# Exploring an antibody interface with an XRE family regulator

The target is an XRE family transcriptional regulator from Eubacteriales, possibly a single domain of the full protein: MAKPLAPDGTKNLAGSRIRALRKARGLSQEELMRDLQLRGFDSERGVIKRMENGTRFVCDTELKIIAEYFGVSYDFLIEGEEEE

The starting binder is an antibody Fv: VH: QVQLLESGGKLVKPGGSLRLSCAASGFIFRDYAMIWIRQAPGKGLEWISYIYPFIRKTIYADSLMGRFTISRDNAKNSLYLQMNSLRTEDTAVYYCAREGVSTDPDISADIGLDHWGQGTLVTVSS VL: DIVMTQSPLSLPVTPGEPASISCRSSQSLLDNDGYILLEWYLQKPGQSPQLLIYLVSNRFSGVPDRFSGSGSGTDFTLKISRVEAEDAGVYYCMQGVQGPYTFGGGTKVEIK

The two are predicted to dock like this:
């Protein structure tokens, strides 16, 4: 069966933006995972690494938690950028 | 193929202003952090500034804070450096560079400045 | 600011012989995720710099295996096992862990 990949060959569209947001706030991947888990993110060790580098799918329920945590829109996470 | 092309370097007088441009092609420009680096004649490399992809955040070398401003226009695939209050010690070749992104599933760190432009010469002299 | 100190400043080398370049940082280059953000660049005469090594020891695409990087803590080394004429130029280390990012002062490798 063919795997449904993003156009760049990765498993998600949001990972690079999650990484930019996390780095800009000075968070480690472990710190981000902990903060997201407090908001209902139910995930294994290493999930942030795999989301950010595009080797893990990110589902819509996860995108919702991430968007709320960072205070950004879903459009931003998928293909947007911050406005002035 | 990734290409970066700097332009705008010229002779300017001390106290003047100059805007450098870097035209990018061969990659999705908006997805990458971009950097300016300079090299005075006969001297080493000096990192100047960094601009994040996606977010409105920039970092500057301490010695240059306040006089230079990095910016980008993702619609034009262009990076800029606005230089004000120029001094003779700002004479240098100015390079733009791209911060690489790893495709290795085992690496989640940035891989350094993987592509550089050819540089543009700024000369500050009376 | 993290100060990056390179030695030697100049390194004349006979072709076919090994070369070793040292870089020392004023503080740890370990990032929050456990990566050590130390890079090596080569600037050949008349050219723009090019990435050689990232994350202490990873060779960038197309870099010959005669180049190797090592180090820990604040002490890092770039080695060339058998120097070739095309290896002439100035070598720079750089830290990417803390803005403002900083380069070492450079080591000029000359072929005798």
């Amino acid at each position: 069966m063919a795997k449904p990949l993003a156009p760049d060959g990765t498993k998600n569209l949001a990972g690079s933006r999650i990484r930019a947001l996390r780095k800009a706030r000075g968070l480690s991947q472990e710190e981000l995972m902990r903060d997201l888990q407090l908001r209902g993110f139910d995930s294994e060790r290493g999930v942030i690494k795999r989301m950010e580098n595009g080797t893990r799918f990110v589902c819509d329920t996860e995108l919702k938690i991430i968007a709320e945590y960072f205070g950004v829109s879903y459009d931003f996470l998928i293909e947007g950028e911050e406005e002035e | 193929q990734v290409q970066l092309l700097e332009s705008g370097g010229k002779l300017v007088k001390p106290g003047g202003s100059l805007r450098l441009s870097c035209a990018a092609s061969g990659f999705i420009f908006r997805d990458y952090a971009m950097i300016w680096i300079r090299q005075a004649p006969g001297k080493g490399l000096e990192w100047i500034s960094y601009i994040y992809p996606f977010i409105r955040k920039t970092i500057y070398a301490d010695s240059l804070m306040g006089r230079f401003t990095i910016s980008r226009d993702n619609a034009k695939n262009s990076l800029y450096l606005q230089m004000n209050s120029l001094r003779t010690e700002d004479t240098a070749v100015y390079y733009c560079a791209r911060e690489g992104v790893s495709t290795d599933p085992d690496i989640s760190a940035d891989i350094g400045l993987d592509h550089w432009g050819q540089g543009t010469l700024v000369t500050v002299s009376s | 600011d993290i100060v990056m100190t390179q030695s030697p400043l100049s390194l004349p080398v006979t072709p076919g012989e090994p070369a070793s370049i040292s870089c020392r940082s004023s503080q740890s280059l370990l990032d929050n995720d456990g990566y050590i953000l130390l890079e090596w660049y080569l600037q050949k005469p008349g050219q723009s710099p090019q990435l050689l090594i990232y994350l202490v020891s990873n060779r960038f695409s197309g870099v010959p295996d005669r180049f190797s990087g090592s180090g820990s803590g604040t002490d890092f080394t770039l080695k060339i096992s058998r120097v070739e004429a095309e290896d002439a130029g100035v070598y720079y280390c750089m830290q990417g862990v803390q803005g403002p990012y900083t380069f070492g002062g450079g080591t000029k490798v000359e072929i005798k």

Antibody residues are labelled HC (heavy chain) or LC (light chain), and unlabelled residues belong to the target. Numbering runs sequentially along each chain and follows no antibody scheme.

The site centres on a helix spanning Ser16 to Ala24, where basic side chains sit among small and hydrophobic ones. On one side lie Phe76 and an acidic tail, Glu81 to Glu84. On the other lie residues 26 to 31 and a patch from Lys49 to Thr55. In the starting design, CDR-H2 covers the helix and tail, CDR-H3 reaches Arg19, Lys23, Lys49 and Asn53, and CDR-L1 meets the stretch around Ser28.

All structures and binding effects here are model predictions, and experiments might show otherwise. Each step mutates the parent, meaning the best design so far, and is compared with it.

## The acidic tail and the far side of the site

Step 1 makes HC Arg56Gly, and predicted affinity decreases sharply. In the parent, this CDR-H2 arginine lies along Glu82, Glu83 and Glu84, with a salt bridge to Glu84 and a backbone hydrogen bond to Glu82. The glycine variant cannot be placed on the target with confidence. Glycine removes a positive charge well suited to the tail and may also loosen the loop. The arginine stays.

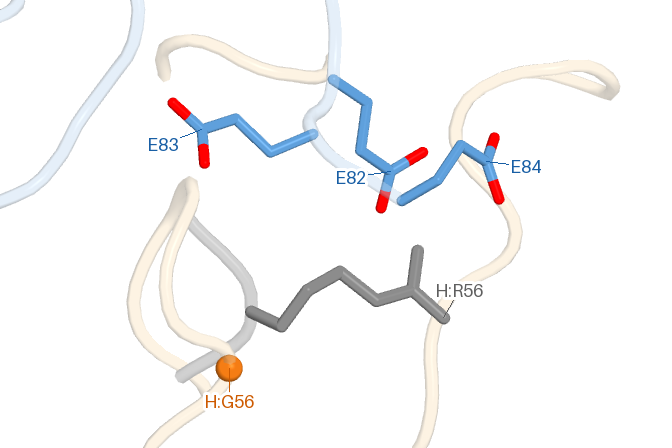
HC Arg56Gly beside Glu82, Glu83 and Glu84, with the old side chain in gray, the new one in orange and target residues in blue. The close-ups each come from a single predicted structure, whose polar contacts are dashed; a bond that most other predictions lack is treated as absent in the text.

Step 2 combines HC Ser108Asp/Ala109Ser with LC Asn32Ser, and the variant ranks far worse. In the parent's CDR-H3, HC Ser108 makes a backbone hydrogen bond to Arg19 and rests against Lys49, while HC Ala109 only grazes Arg19. In CDR-L1, LC Asn32 hydrogen-bonds to the Gly26 backbone and touches Ser28. No reliable complex emerges, and the loss cannot be assigned to any one mutation. None is kept.

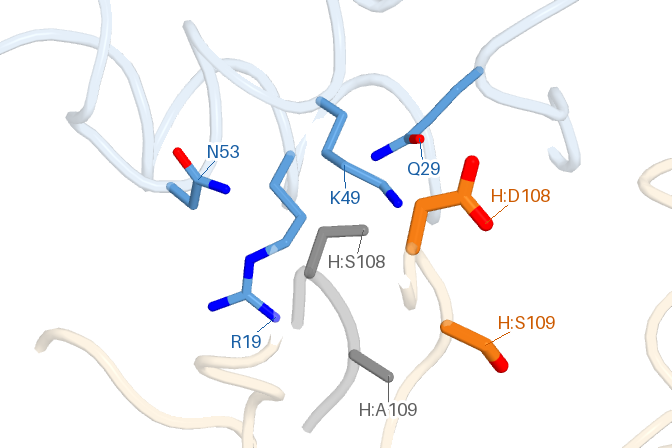
HC Ser108Asp/Ala109Ser with Arg19, Gln29, Lys49 and Asn53.

Step 3 combines HC Tyr52Phe with LC Asp31Lys/Gly34Arg, and the modelled interaction gets stronger. HC Phe52 covers Lys23 and Ala24 as the tyrosine did, so that contact needs no hydroxyl. Neither of the replaced CDR-L1 residues had a steady contact. Now LC Lys31 brushes Gly26, and LC Arg34 sits near Arg45 and Lys49, whose charges should repel it.

Elsewhere, HC Arg30 gains a salt bridge to Glu81, HC Tyr50 a hydrogen bond to Lys23, and HC Ile55 a contact with Phe76. HC Pro105 loses its hydrogen bond to Asn53, and HC Ser108 its hold on Arg19 and Lys49. The benefit may come from this overall resettling, but no single mutation can be credited. All three enter the new parent.

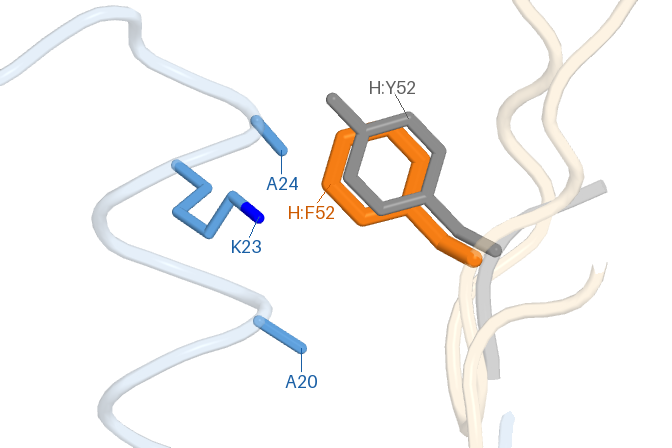
HC Tyr52Phe with Ala20, Lys23 and Ala24.

Step 4 tries HC Ser108Asp alone, and predicted binding is weaker. The serine has only marginal contact with Gln29 and Lys49 in this parent, whereas aspartate presses against Gln29 and hydrogen-bonds to its backbone. Despite this and new contacts with Ser16 and Arg19, HC Arg30 loses its bonds to Glu79 and Glu81, and HC Tyr50 its bond to Lys23. A local gain seems to be paid for across the interface, so the serine remains.

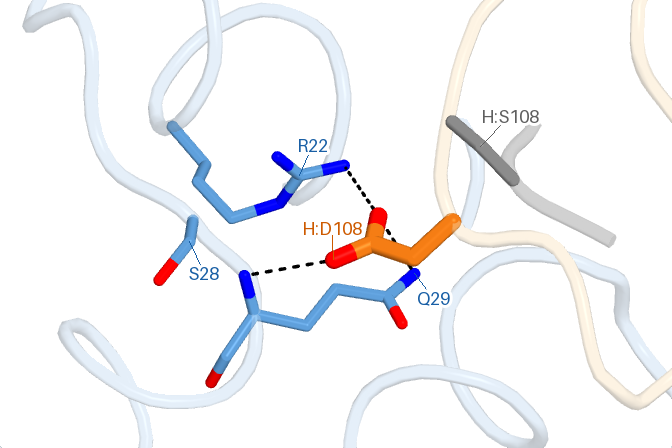
HC Ser108Asp with Arg22, Ser28 and Gln29, the old binder laid onto the new pose.

## Along the central helix

Step 5 introduces HC Arg30Gln/Phe54Leu/Thr103Asn, and the modelled interaction gets much weaker. The parent's HC Phe54, in CDR-H2, nestles against Ser16, Arg17, Phe76 and Glu81 and shares a backbone hydrogen bond with Glu82. HC Arg30, in CDR-H1, bonds to Glu79 and Glu81, although it sits near the like-charged Arg17. HC Thr103, in CDR-H3, merely skims Asn53 and Thr55. The variant has no dependable binding geometry. Losing the ring or the salt bridge could explain that, but the effects cannot be separated, and all three mutations are dropped.

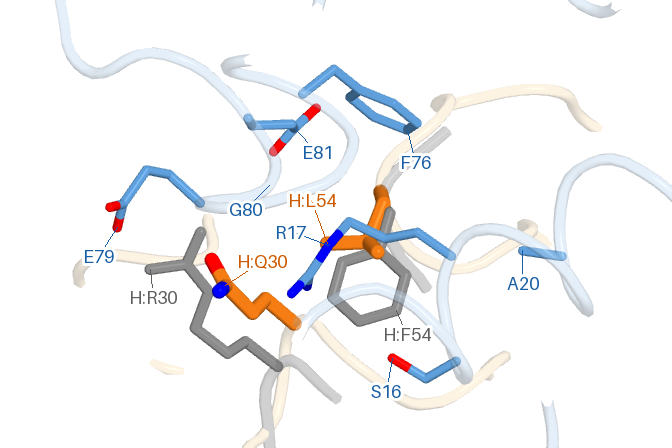
HC Arg30Gln/Phe54Leu with Ser16, Arg17, Ala20, Phe76, Glu79, Gly80 and Glu81.

Step 6, HC Pro53Leu, gives a large decrease in predicted affinity. The proline makes only glancing contact with Ala20, yet with leucine the complex is no longer modelled convincingly. Proline restricts the backbone, and here it may shape CDR-H2 so that the flanking phenylalanines meet the helix. Leucine may also be too bulky. The parent is unchanged.

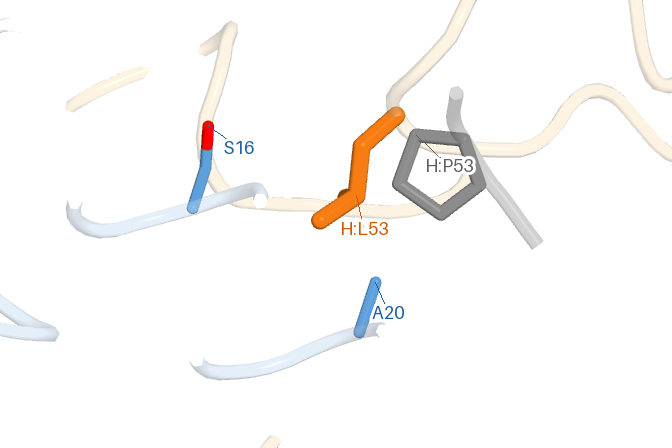
HC Pro53Leu near Ser16 and Ala20.

Step 7 tests HC Tyr50His, which ranks far below the parent. The tyrosine, at the start of CDR-H2, hydrogen-bonds to Lys23, while the histidine variant's placement is uncertain. Histidine can form hydrogen bonds too, but it is shorter and may neither reach the lysine nor support neighbouring residues as well. Tyrosine is retained.

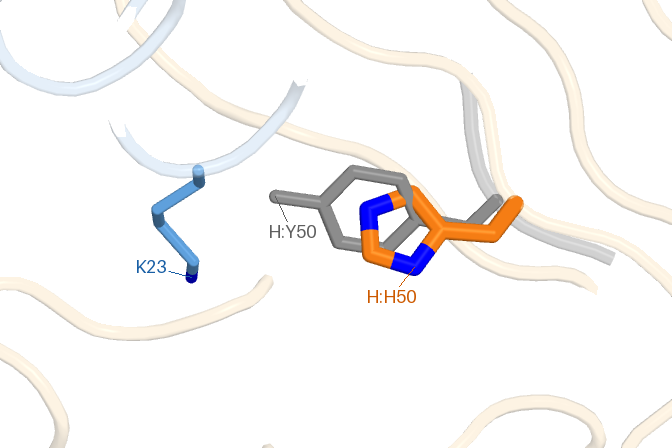
HC Tyr50His with Lys23.

Step 8 joins HC Phe52Glu/Ala109Gln to LC Arg34Asp, and the set is expected to hurt considerably. In the parent, HC Phe52 covers Lys23 and Ala24, HC Ala109 fits against Glu52 and Asn53, and LC Arg34 lies near Arg45 and Lys49. Acids near these basic residues look attractive on paper, but no trustworthy complex results. Losing the aromatic surface or crowding HC position 109 might outweigh any charge benefit, though neither is tested alone. The set is discarded.

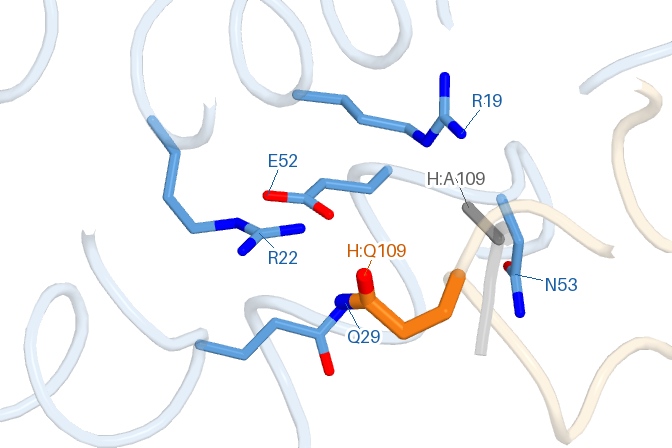
HC Ala109Gln with Arg19, Arg22, Gln29, Glu52 and Asn53, the variant laid onto the earlier design's pose.

## CDR-H3 and the patch around Lys49

Step 9 makes HC Pro105Asp, and the variant ranks worse. Proline rests on Thr55, whereas aspartate only brushes Lys49 and forms no salt bridge. New contacts appear along the central helix, but HC Glu99 loses its salt bridge to Arg19, HC Asp104 its backbone hydrogen bond to Asn53, and HC Arg30 its bond to Glu79. The proline, which stays, probably helps organize this long loop.

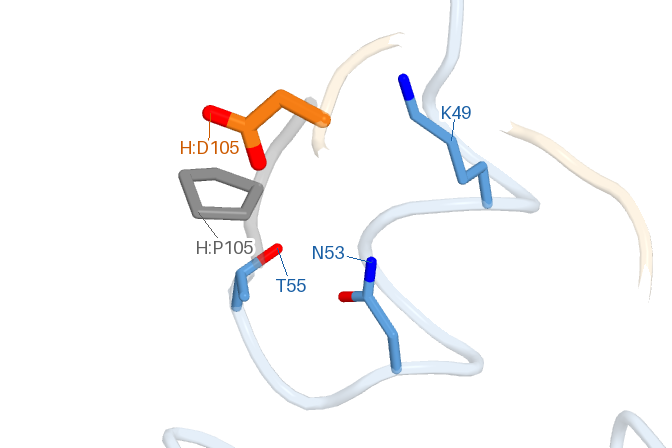
HC Pro105Asp with Lys49, Asn53 and Thr55.

In step 10, HC Ser102Asn lowers predicted affinity. Both residues sit at the fringe of Asn53, so the local contacts do not explain the result. Farther away, HC Ile55 shifts from Phe76 and Glu82 toward Ala20 and Leu21, and HC Arg30 lets go of Glu79. The mutation is not adopted.

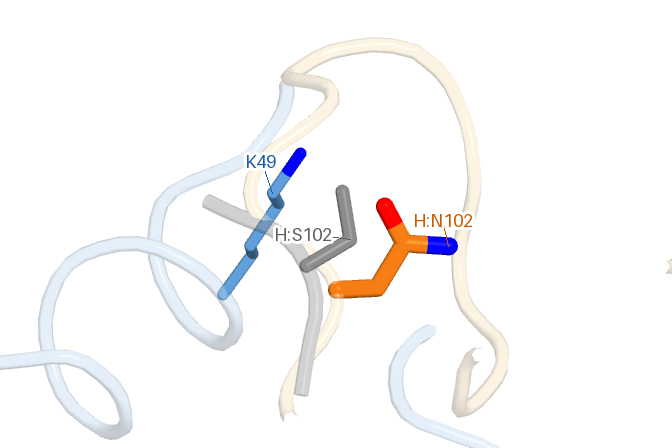
HC Ser102Asn near Lys49, the old binder laid onto the new pose.

Step 11, HC Asp106Ser, leaves predicted binding about the same. Either side chain makes only slight contact with Lys49, suggesting that the negative charge adds little. Salt bridges appear from HC Asp110 to Arg22 and from LC Arg34 to Glu30, while HC Ala109 leaves Asn53 and LC Asp33 loses its hydrogen bond to the Gln29 backbone. With no net gain, the parent keeps its aspartate.

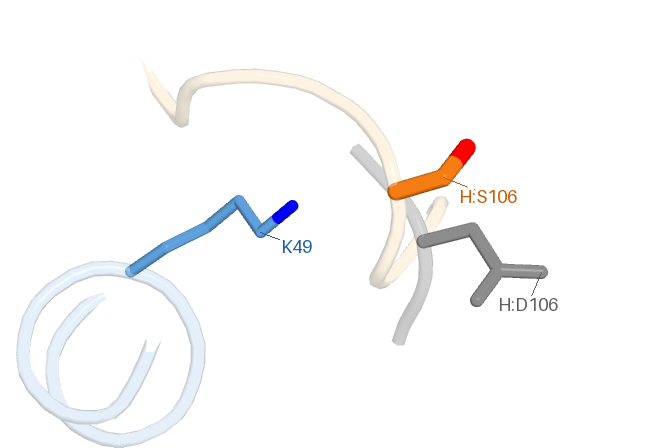
HC Asp106Ser beside Lys49.

## Around Arg19, Ala20 and Asn53

Step 12 introduces HC Ala33Phe, and predicted affinity increases. The alanine in CDR-H1 has no steady contact, but phenylalanine reaches Arg19, Ala20 and Lys23. The ring probably fills empty space, lying over the small alanine and the nonpolar stems of the basic side chains. HC Val101 also gains contact with Asn53 and HC Asp110 a salt bridge to Arg22, although LC Asp33 loses its bond to Gln29. This variant becomes the parent.

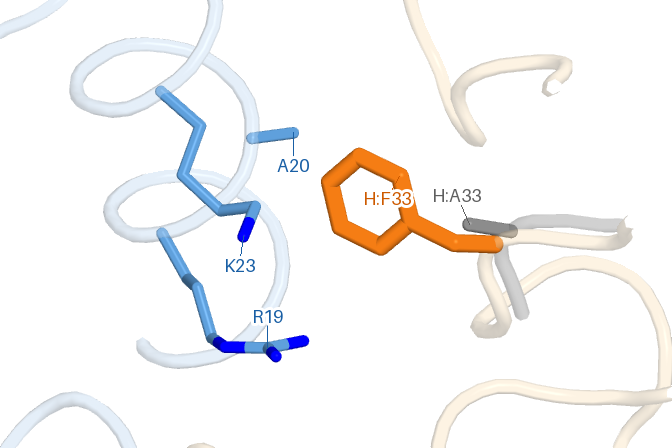
HC Ala33Phe with Arg19, Ala20 and Lys23.

Step 13 follows with HC Phe33Tyr, and predicted binding is much weaker. Tyrosine keeps the contact with Lys23 but loses Arg19 and Ala20. In CDR-H3, HC Val101 comes away from Asn53, and HC Ala109 from both Glu52 and Asn53. The space apparently accepts a phenyl ring but offers too little room, or no polar partner, for an added hydroxyl. Phenylalanine stays.

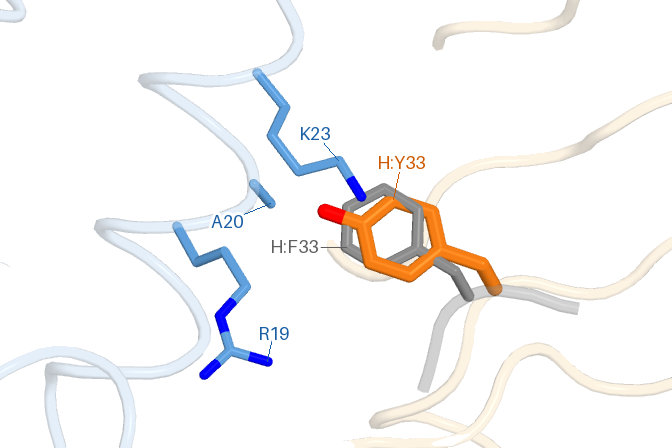
HC Phe33Tyr with Arg19, Ala20 and Lys23.

Step 14 tries HC Gly100Asp, which is expected to hurt. Like the glycine, the aspartate is only just within reach of Arg19, and no salt bridge forms. HC Ser102 gains a backbone hydrogen bond to Asn53, but HC Ala109 loses its packing and HC Lys57 its bond to the Ala24 backbone. Glycine may permit a CDR-H3 shape that aspartate disturbs, and it remains in the parent.

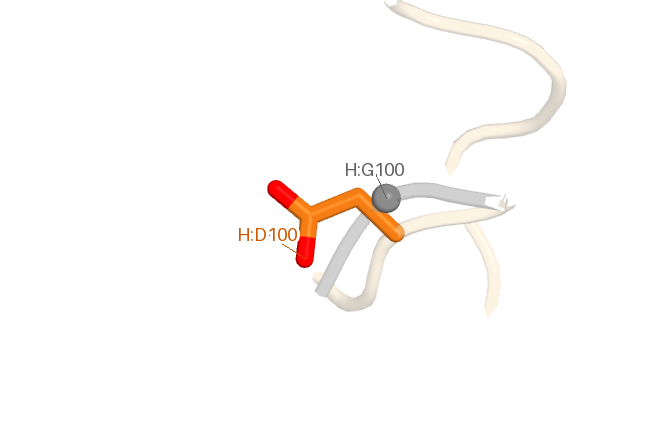
HC Gly100Asp, with no target residue close enough to be drawn.

Step 15 makes HC Ala109Ser on its own, and the modelled interaction gets stronger. Alanine simply sits against Glu52 and Asn53, while serine hydrogen-bonds to Gln29 and Glu52. A hydroxyl seems to suit this polar spot while adding little bulk. The same mutation was part of the unfavorable set in step 2, on a different parent, which shows why a combination is a poor guide to its members. The serine is carried forward.

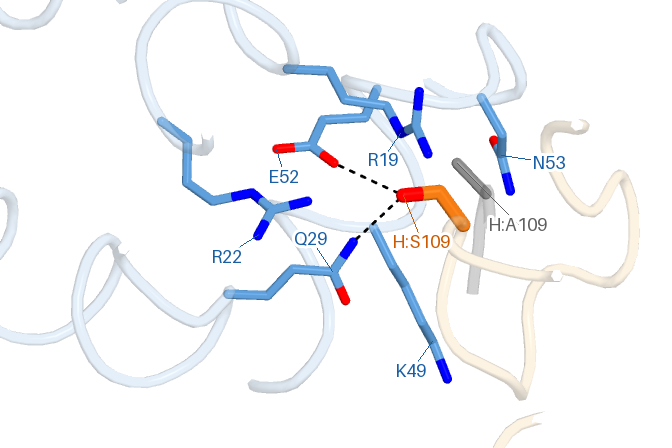
HC Ala109Ser with Arg19, Arg22, Gln29, Lys49, Glu52 and Asn53.

Step 16, HC Ile55Phe, ranks worse than the parent. Isoleucine touches Ala20, Leu21 and Glu82. Phenylalanine keeps Ala20 and Leu21 and adds Ala24 and Phe76, but leaves Glu82. Its neighbours also give ground: HC Phe54 loses Glu81, and HC Arg56 and HC Lys57 lose their hydrogen bonds to Glu82 and Ala24. The larger ring probably displaces CDR-H2, so isoleucine is kept.

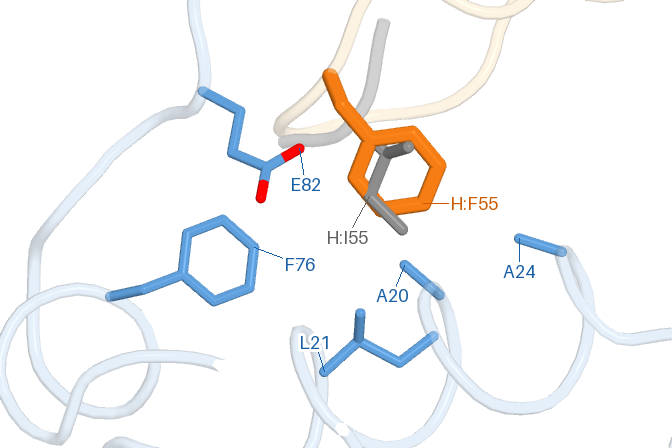
HC Ile55Phe with Ala20, Leu21, Ala24, Phe76 and Glu82.

## The interface as a whole

The best design is the one from step 15, carrying HC Ala33Phe/Tyr52Phe/Ala109Ser and LC Asp31Lys/Gly34Arg. It ranks far better than the start, and its interface is predicted with moderate confidence.

Its sequence is: VH: QVQLLESGGKLVKPGGSLRLSCAASGFIFRDYFMIWIRQAPGKGLEWISYIFPFIRKTIYADSLMGRFTISRDNAKNSLYLQMNSLRTEDTAVYYCAREGVSTDPDISSDIGLDHWGQGTLVTVSS VL: DIVMTQSPLSLPVTPGEPASISCRSSQSLLKNDRYILLEWYLQKPGQSPQLLIYLVSNRFSGVPDRFSGSGSGTDFTLKISRVEAEDAGVYYCMQGVQGPYTFGGGTKVEIK

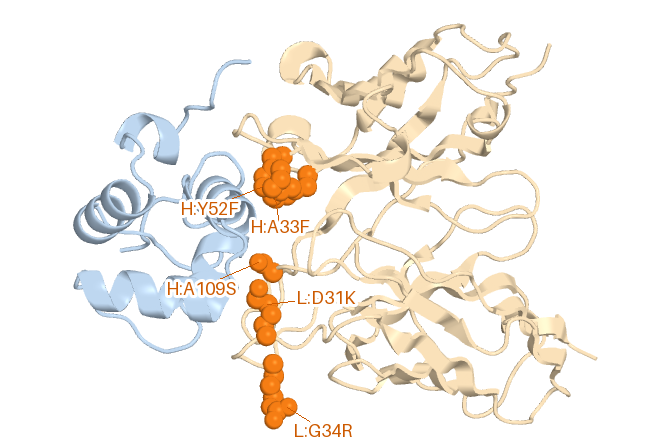
The final complex, with the target in pale blue, the binder in pale orange and side chains that differ from the start as orange spheres.

The predictions favor a closely fitted hydrophobic surface along the target's central helix. HC Phe33 lies over Arg19, Ala20 and Lys23, HC Phe52 over Lys23 and Ala24, and HC Phe54 against Ser16, Arg17 and Phe76, with HC Ile55 beside Leu21. The fit appears exacting, since tyrosine at HC 33 and phenylalanine at HC 55 both weaken predicted binding.

Around this core, the models favor well-placed polar groups. The acidic tail suits arginine at HC 56, and Gln29 and Glu52 suit a small hydroxyl at HC 109. HC Glu99 and HC Asp110 pair with the basic cluster of Arg19, Arg22 and Lys23, although neither is tested by mutation.

The predictions argue against adding acids to CDR-H3 merely because the target has basic residues nearby: aspartate ranks worse at HC 100, 105 and 108. They also favor keeping HC Tyr50, HC Ser102 and the likely loop-shaping residues HC Pro53, HC Gly100 and HC Pro105, even where direct contact with the target is slight.